Researcher: How does a nanobody grip a site where small hydrophobic side chains sit among charged groups and exposed backbone? The target is a DUF4325 domain-containing protein from Rhodobacterales.

Target sequence: MLTIDLSKLTRHKVTMLTGHPRGLEARTMYALDAIDGADETAVIVAPVELDTITPSFVQGFLAASLRHLGEENLRRKYDVSHLPSFLQEDFETGLQRLLLHLRAKNKVVH

Starting nanobody: QVQLQESGGGLVEAGGSLRLSCLGSGLTSSLEIAGWFRQAPGKEREFVASIRFIGGSTNYADSVKGRFTISRDNAKNTVYLQMSSLKPEDTAVYYCAGIGDRAPAVWGQGTQVTVSS

Backbone model:
Amino acid sequence: MLTIDLSKLTRHKVTMLTGHPRGLEARTMYALDAIDGADETAVIVAPVELDTITPSFVQGFLAASLRHLGEENLRRKYDVSHLPSFLQEDFETGLQRLLLHLRAKNKVVH
Amino acid sequence: QVQLQESGGGLVEAGGSLRLSCLGSGLTSSLEIAGWFRQAPGKEREFVASIRFIGGSTNYADSVKGRFTISRDNAKNTVYLQMSSLKPEDTAVYYCAGIGDRAPAVWGQGTQVTVSS
């Protein structure tokens, strides 16, 4: 079990994680593609100053994991249950937005 | 504190082979997963292969399965990528990454691999 400590992103200077490019940078910073392929789980923890994680950040951070693992395995691999409830809700909102995008693409493609 | 240094890159003809090395120094016992990534000019860095230190399980990108093998030598603190049946599309800077608990991944400086047709 690994811990992903978001304080390495915020550096105790920012209160919000936002933007698809920032989410992609975070994905590279923690090498999530290597974690997704490993027999390993990850607990996400946050510093006290972080008050918001936007859907665009979640998309950059986890869209590739959703495509590789699917919803069930993504939820089993990335444990957000130790986050404050408002950040758990932010992650859930972002994940639901990702799932809607996948459903819309599937309807168009047949 | 962990440092990674890649070596073994170079120019090779299509169909050829290369072996990349990733030498770890410092607190390498803090790492749990090692990986290889690559980045071609104008493209995003992409995953190639990973190995979990405990148990030794491996994973590969579909584009390299059957051609590349990741392995590791604990006594030398070194992770290898054996590349075979190389194609021009394998041309990239190859990076190794070390993944440990509570910290960002550690990345090496990269080594250039060029596959000529």
């Amino acid at each position: 079990m690994l811990t992903i400590d978001l304080s390495k992103l915020t550096r105790h200077k920012v209160t919000m994680l936002t933007g698809h490019p920032r989410g992609l940078e975070a994905r590279t910073m923690y090498a999530l593609d290597a974690i997704d392929g490993a027999d390993e789980t990850a607990v996400i923890v946050a510093p006290v100053e972080l008050d918001t994680i936007t859907p665009s950040f979640v998309q950059g951070f986890l869209a590739a994991s959703l495509r590789h693992l699917g919803e069930e395995n993504l939820r089993r691999k990335y444990d957000v249950s130790h986050l404050p409830s408002f950040l758990q809700e932010d992650f859930e909102t972002g994940l639901q937005r990702l799932l809607l995008h996948l459903r819309a693409k599937n309807k168009v493609v047949h | 504190q962990v440092q990674l240094q890649e070596s073994g890159g170079g120019l090779v003809e299509a169909g050829g082979s290369l072996r990349l090395s990733c030498l770890g120094s410092g607190l390498t016992s803090s790492l749990e997963i090692a990986g290889w990534f690559r980045q071609a000019p104008g493209k995003e860095r992409e995953f190639v292969a990973s190995i979990r230190f405990i148990g030794g399980s491996t994973n590969y990108a579909d584009s390299v399965k059957g051609r590349f093998t990741i392995s590791r030598d604990n006594a030398k603190n070194t992770v290898y990528l054996q590349m075979s049946s190389l194609k021009p599309e394998d041309t990239a800077v190859y990076y190794c990454a070390g993944i440990g608990d509570r910290a960002p991944a550690v990345w090496g400086q990269g080594t250039q691999v060029t596959v000529s047709s």

Modeller: It must cover the nonpolar patches while finding partners for the polar groups it buries. Every structure and binding effect discussed here is computed, not measured. Numbering is sequential along each chain, not an antibody scheme.

Researcher: In the binder's CDR3, I99 packs against target A31 and I35, and G100 grazes target L2. If we make I99V+G100L, do we lose affinity?

Modeller: No, we gain it in the prediction, so this becomes the best design so far. V99 keeps only I35, L100 still just grazes L2, and binder D101 loses a hydrogen bond to target T3. These contacts don't explain the gain.

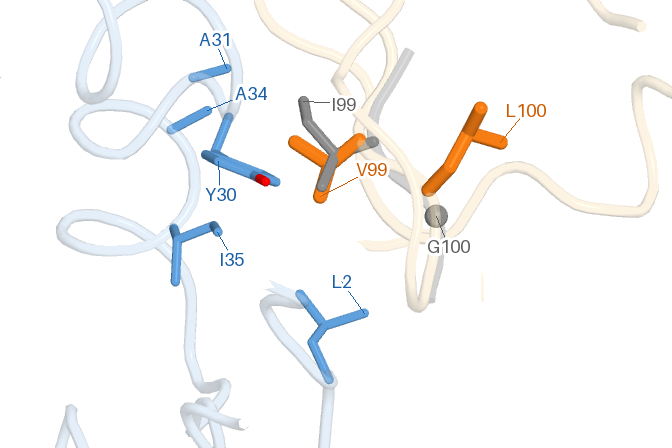
I99V+G100L near target L2, A31 and I35, with old side chains gray, new ones orange and target residues blue. Dashes in these pictures mark polar contacts in a single prediction; the description keeps to bonds found in a majority of the models.

Researcher: Binder D101 touches target L2 and T3's backbone, P104 rests on target K8 and M29, and L100 grazes L2. Which binds more tightly, L100T+D101E+P104Y or the best design so far?

Modeller: The best design so far, by a wide predicted margin. Y104 keeps proline's partners, but target T3's backbone now pairs with binder E101 and A103 instead of R102, and binder W107 loses its hydrogen bond to target T28. CDR3 seems to shift unfavorably.

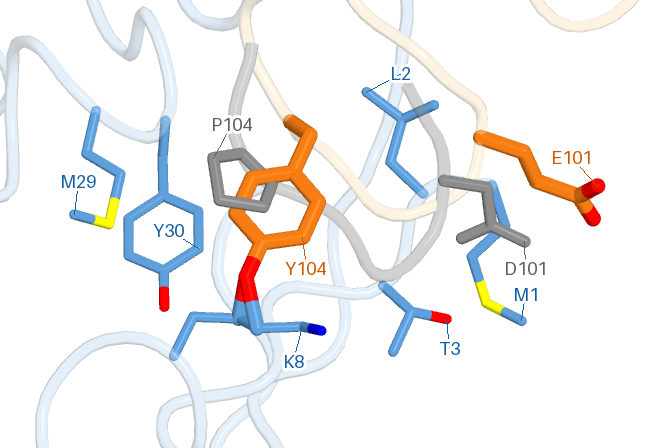
P104Y+D101E beside target L2, T3, K8 and M29.

Researcher: In CDR2, R52 forms a salt bridge with target E40. What's the likely effect of R52Y+P104W, which also replaces that proline?

Modeller: Likely a large loss in binding, with no reliable docking. Tyrosine removes the positive charge and tryptophan may crowd the target's helix; either could be responsible.

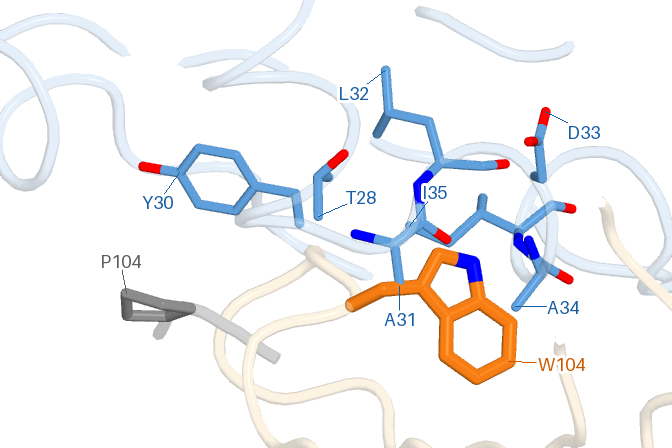
P104W laid onto the earlier pose, near target T28, Y30 and A31.

Researcher: CDR1's E32 lies against target L2. Consider E32Y+R52H, again changing E40's partner. Does it raise, lower or preserve binding?

Modeller: It preserves predicted binding, and isn't carried forward. Y32 still packs on L2, binder V99 joins it, and H52 hydrogen-bonds to E40. That bond may substitute for the salt bridge, or Y32 may offset a loss.

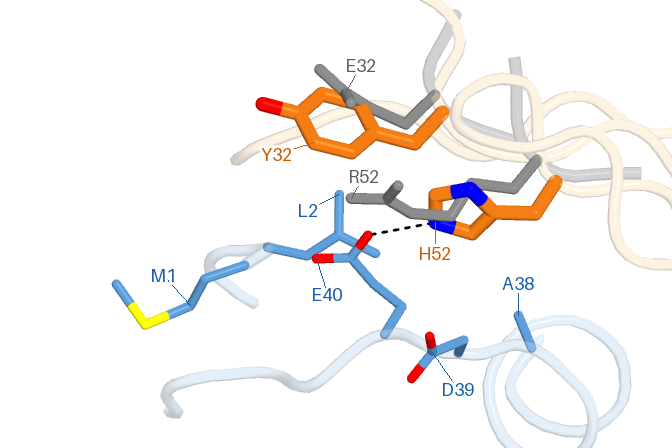
R52H+E32Y with target L2, D39 and E40.

Researcher: Binder V99 contacts target I35, and P104 target K8 and M29. What does V99L+P104K do to binding?

Modeller: It is predicted to weaken it greatly, and no dependable pose emerges. Lysine could repel K8 and loosen a loop that proline stiffens, while leucine may fit poorly.

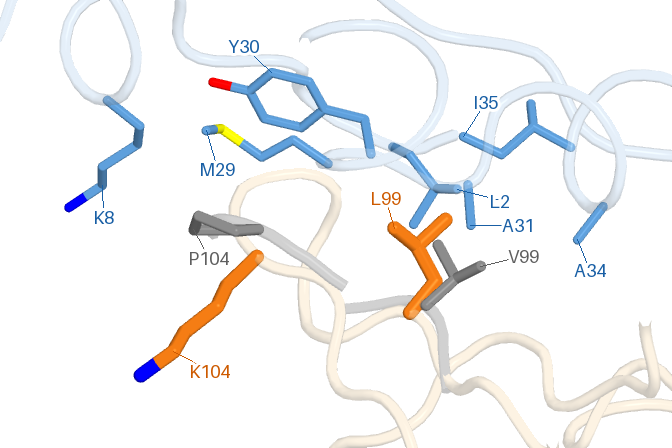
V99L+P104K laid onto the earlier pose, near target K8, M29 and I35.

Researcher: Binder S50 brushes target A34, while D101 and R102 hydrogen-bond to target T3's backbone. If we make S50W+D101E+R102W, do we lose affinity?

Modeller: Yes, predicted affinity falls sharply, and the docking is uncertain. Two bulky indoles may obstruct the close approach that backbone pairing requires.

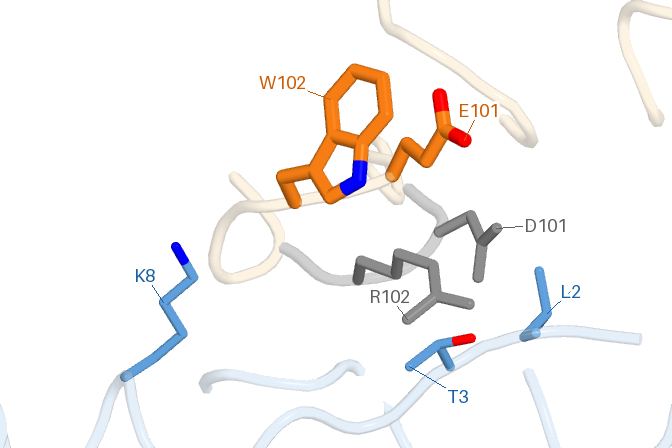
R102W+D101E beside target L2, T3 and K8.

Researcher: Binder I33 covers target I35 and A38, N59 meets target G37, and A103 skims target Y30. Does I33S+N59G+A103G or the best design so far bind more tightly?

Modeller: The best design so far is predicted to be much tighter; the variant has no convincing pose. Trimming these side chains probably sacrifices packing, and the glycines add flexibility.

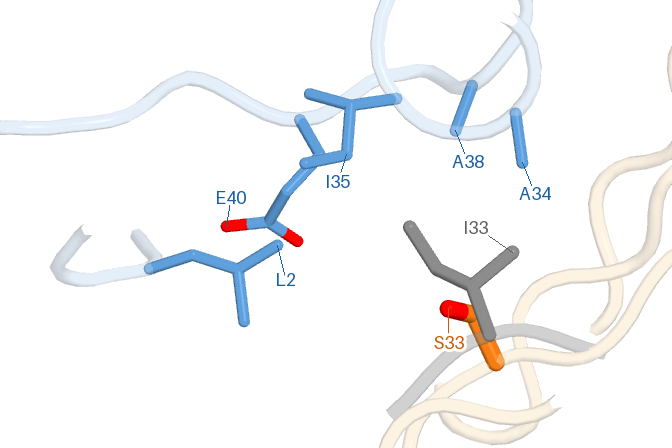
I33S laid onto the earlier pose, near target I35 and A38.

Researcher: Binder R52 pairs with target E40, while S57 and L100 lightly touch target D39 and L2, respectively. What's the likely effect of R52N+S57G+L100I?

Modeller: Likely a large loss. N52 only skims target A38, D39 and E40, and neither G57 nor I100 keeps steady contact. Asparagine may be too short to hold E40 as arginine or histidine does.

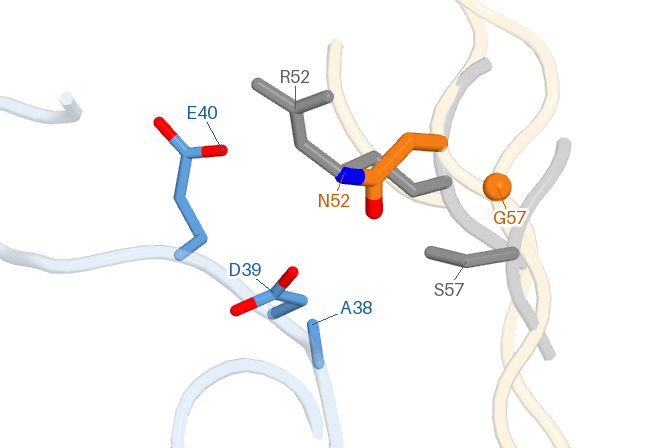
R52N+S57G facing target A38, D39 and E40.

Researcher: Consider I33F+R52D+N59P, changing the residues that meet target I35 and A38, E40, and G37, in that order. Does binding rise, fall or hold?

Modeller: It falls steeply in the prediction, without a credible pose. Aspartate facing an acidic loop is one suspect, though phenylalanine's bulk or proline's backbone constraint could also matter.

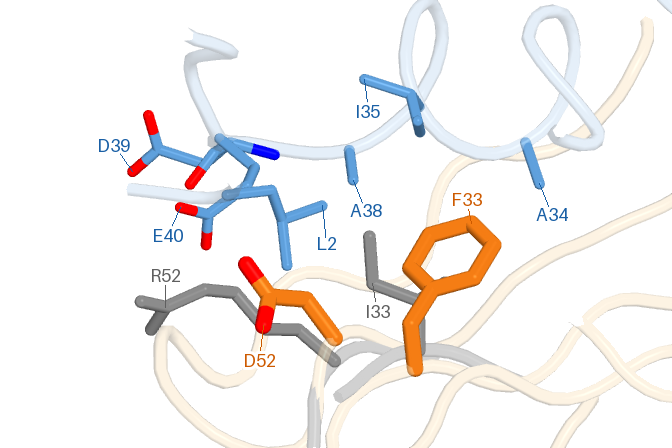
I33F+R52D laid onto the earlier pose, near target I35, A38, D39 and E40.

Researcher: Binder A105 pairs backbones with target M29 and packs against target Y30; N59 lies on target G37. What does N59S+A105Y do to binding?

Modeller: It greatly weakens modelled binding, leaving the placement unclear. With the backbones so close, tyrosine may lack room, although serine may also cost packing.

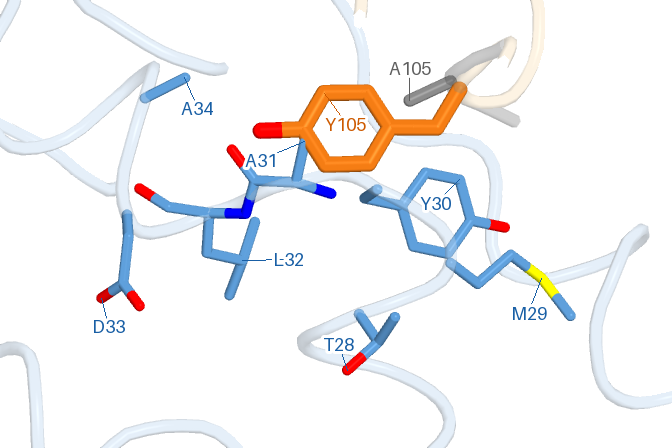
A105Y laid onto the earlier pose, near target M29, Y30 and A31.

Researcher: Binder R52 holds target E40, V99 meets I35, and D101 meets L2 and T3. If we make R52E+V99W+D101A, do we lose affinity?

Modeller: Yes, predicted affinity drops heavily, and no pose is trustworthy. Glutamate would presumably repel E40, and tryptophan could overfill valine's space.

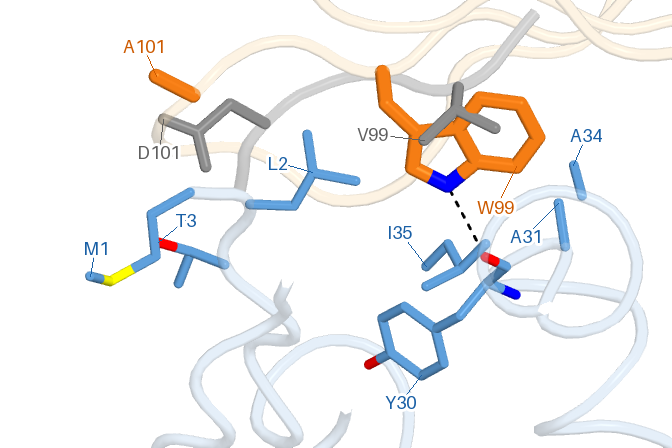
V99W+D101A with target L2, T3 and I35.

Researcher: Binder S57 and L100 make only glancing contact with target D39 and L2. Compare S57R+L100E with the best design so far: which binds more tightly?

Modeller: The best design so far, by a large computed margin. The variant finds no reliable pose, even though arginine might complement D39. Placing glutamate near hydrophobic L2 could be costly, but such light contacts settle little.

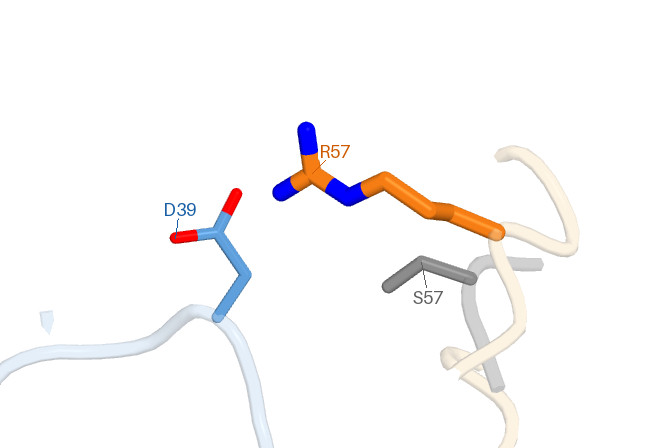
S57R beside target D39.

Researcher: Binder A34 and F53 have no steady target contact, while D101 touches target L2 and T3's backbone. What's the likely effect of A34V+F53W+D101P?

Modeller: Likely a gain, and this is now the best design so far. Binder V34 and W53 make no steady contact either. P101 takes over R102's backbone pairing with T3, necessarily through its carbonyl. Binder F37, V99 and P104 gain packing on target A31, L2 and Y30, respectively, while binder I33 loses I35. Proline may preorganize CDR3, but the other mutations could contribute indirectly.

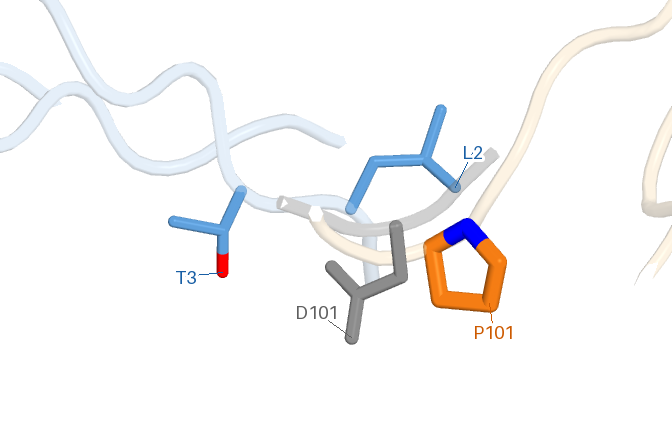
D101P beside target L2 and T3.

Researcher: Binder N59 now hydrogen-bonds to target G37's backbone, V99 touches L2 and I35, and A105 meets M29 and Y30. Does N59R+V99Y+A105I raise, lower or preserve binding?

Modeller: It lowers predicted binding drastically, with no convincing docking. All three side chains grow, suggesting crowding.

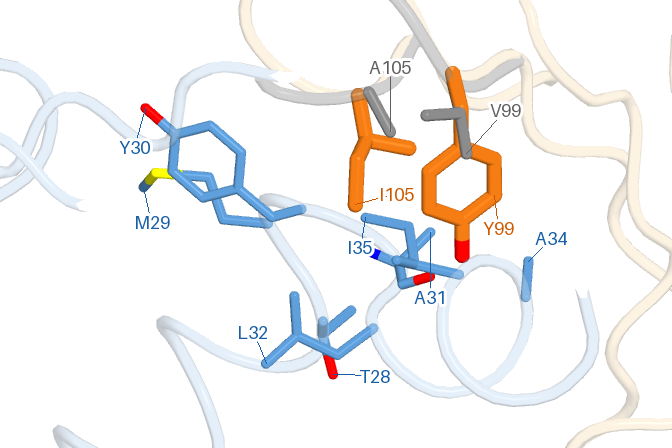
V99Y+A105I laid onto the earlier pose, near target M29, Y30 and I35.

Researcher: Binder R52 pairs with target E40, G55 has no steady contact, and A103 brushes target Y30. What does R52K+G55S+A103E do to binding?

Modeller: It strengthens predicted binding, so we carry it forward. K52 keeps the salt bridge and hydrogen-bonds to target D39's backbone, while E103 forms a salt bridge with target K8. S55 makes no steady contact, and binder N59 loses its hydrogen bond. Matching charges at both ends of the site plausibly helps, though no mutation is isolated.

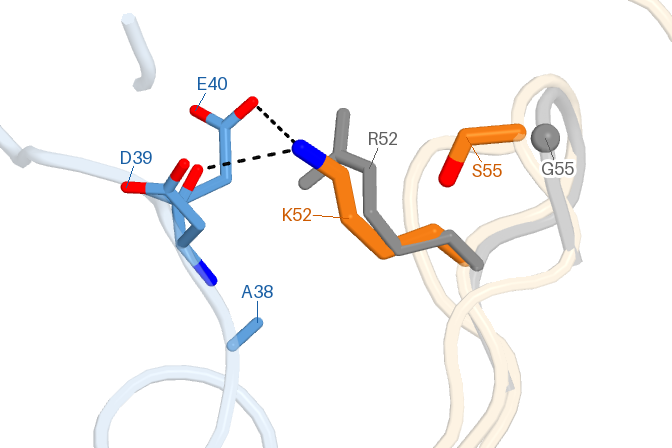
R52K+G55S near target A38, D39 and E40.

Researcher: Binder K52 holds target D39 and E40, S50 grazes target A34, and N59 packs on G37. If we make S50K+K52D+N59Q, do we lose affinity?

Modeller: Yes, the predicted loss is large, and the pose is unresolved. Aspartate probably repels the acidic loop, and a lysine at 50 evidently doesn't rescue the design.

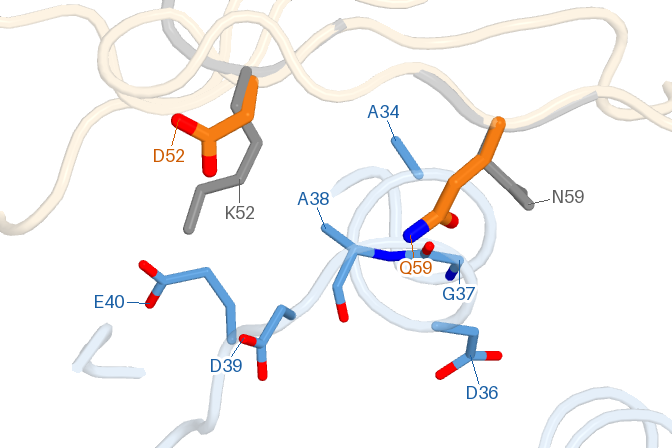
K52D+N59Q laid onto the earlier pose, near target G37, D39 and E40.

Researcher: Which design is best overall?

Modeller: The one combining I99V+G100L, A34V+F53W+D101P and R52K+G55S+A103E. Its modelled interface is confident, and it is predicted to bind far better than the start.

Final nanobody: QVQLQESGGGLVEAGGSLRLSCLGSGLTSSLEIVGWFRQAPGKEREFVASIKWISGSTNYADSVKGRFTISRDNAKNTVYLQMSSLKPEDTAVYYCAGVLPREPAVWGQGTQVTVSS

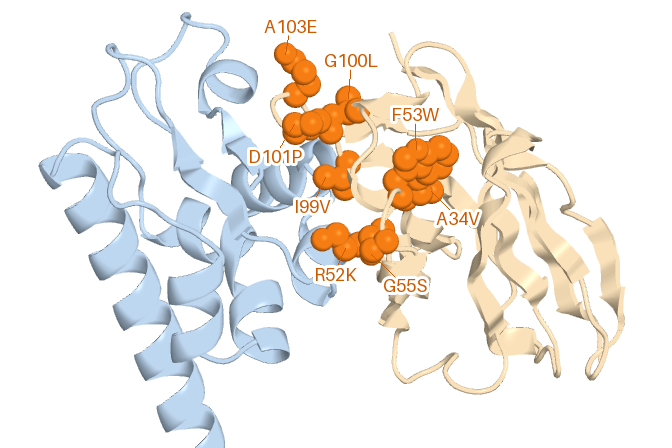
The whole final complex, with the target pale blue, the binder pale orange and side chains that differ from the start as orange spheres.

Researcher: What does this target want from a binder?

Modeller: The predictions favor a compact CDR3: valine at 99 against target L2 and I35, proline at 101 pairing with T3's backbone, proline at 104 against K8, M29 and Y30, and alanine at 105 pairing with M29's backbone. Binder I33 and N59 cover target A38 and G37, while framework aromatics F37, F47 and W107 cover the helical face from target T28 to A34. At the edges, they favor a positive residue at 52, or possibly histidine, for target E40, and glutamate at 103 for target K8.

They disfavor designs with acids at 52, bulkier residues at 50, 99 or 105, or replacements for N59 or P104. Those mutations always come with others, so each individual preference remains an inference.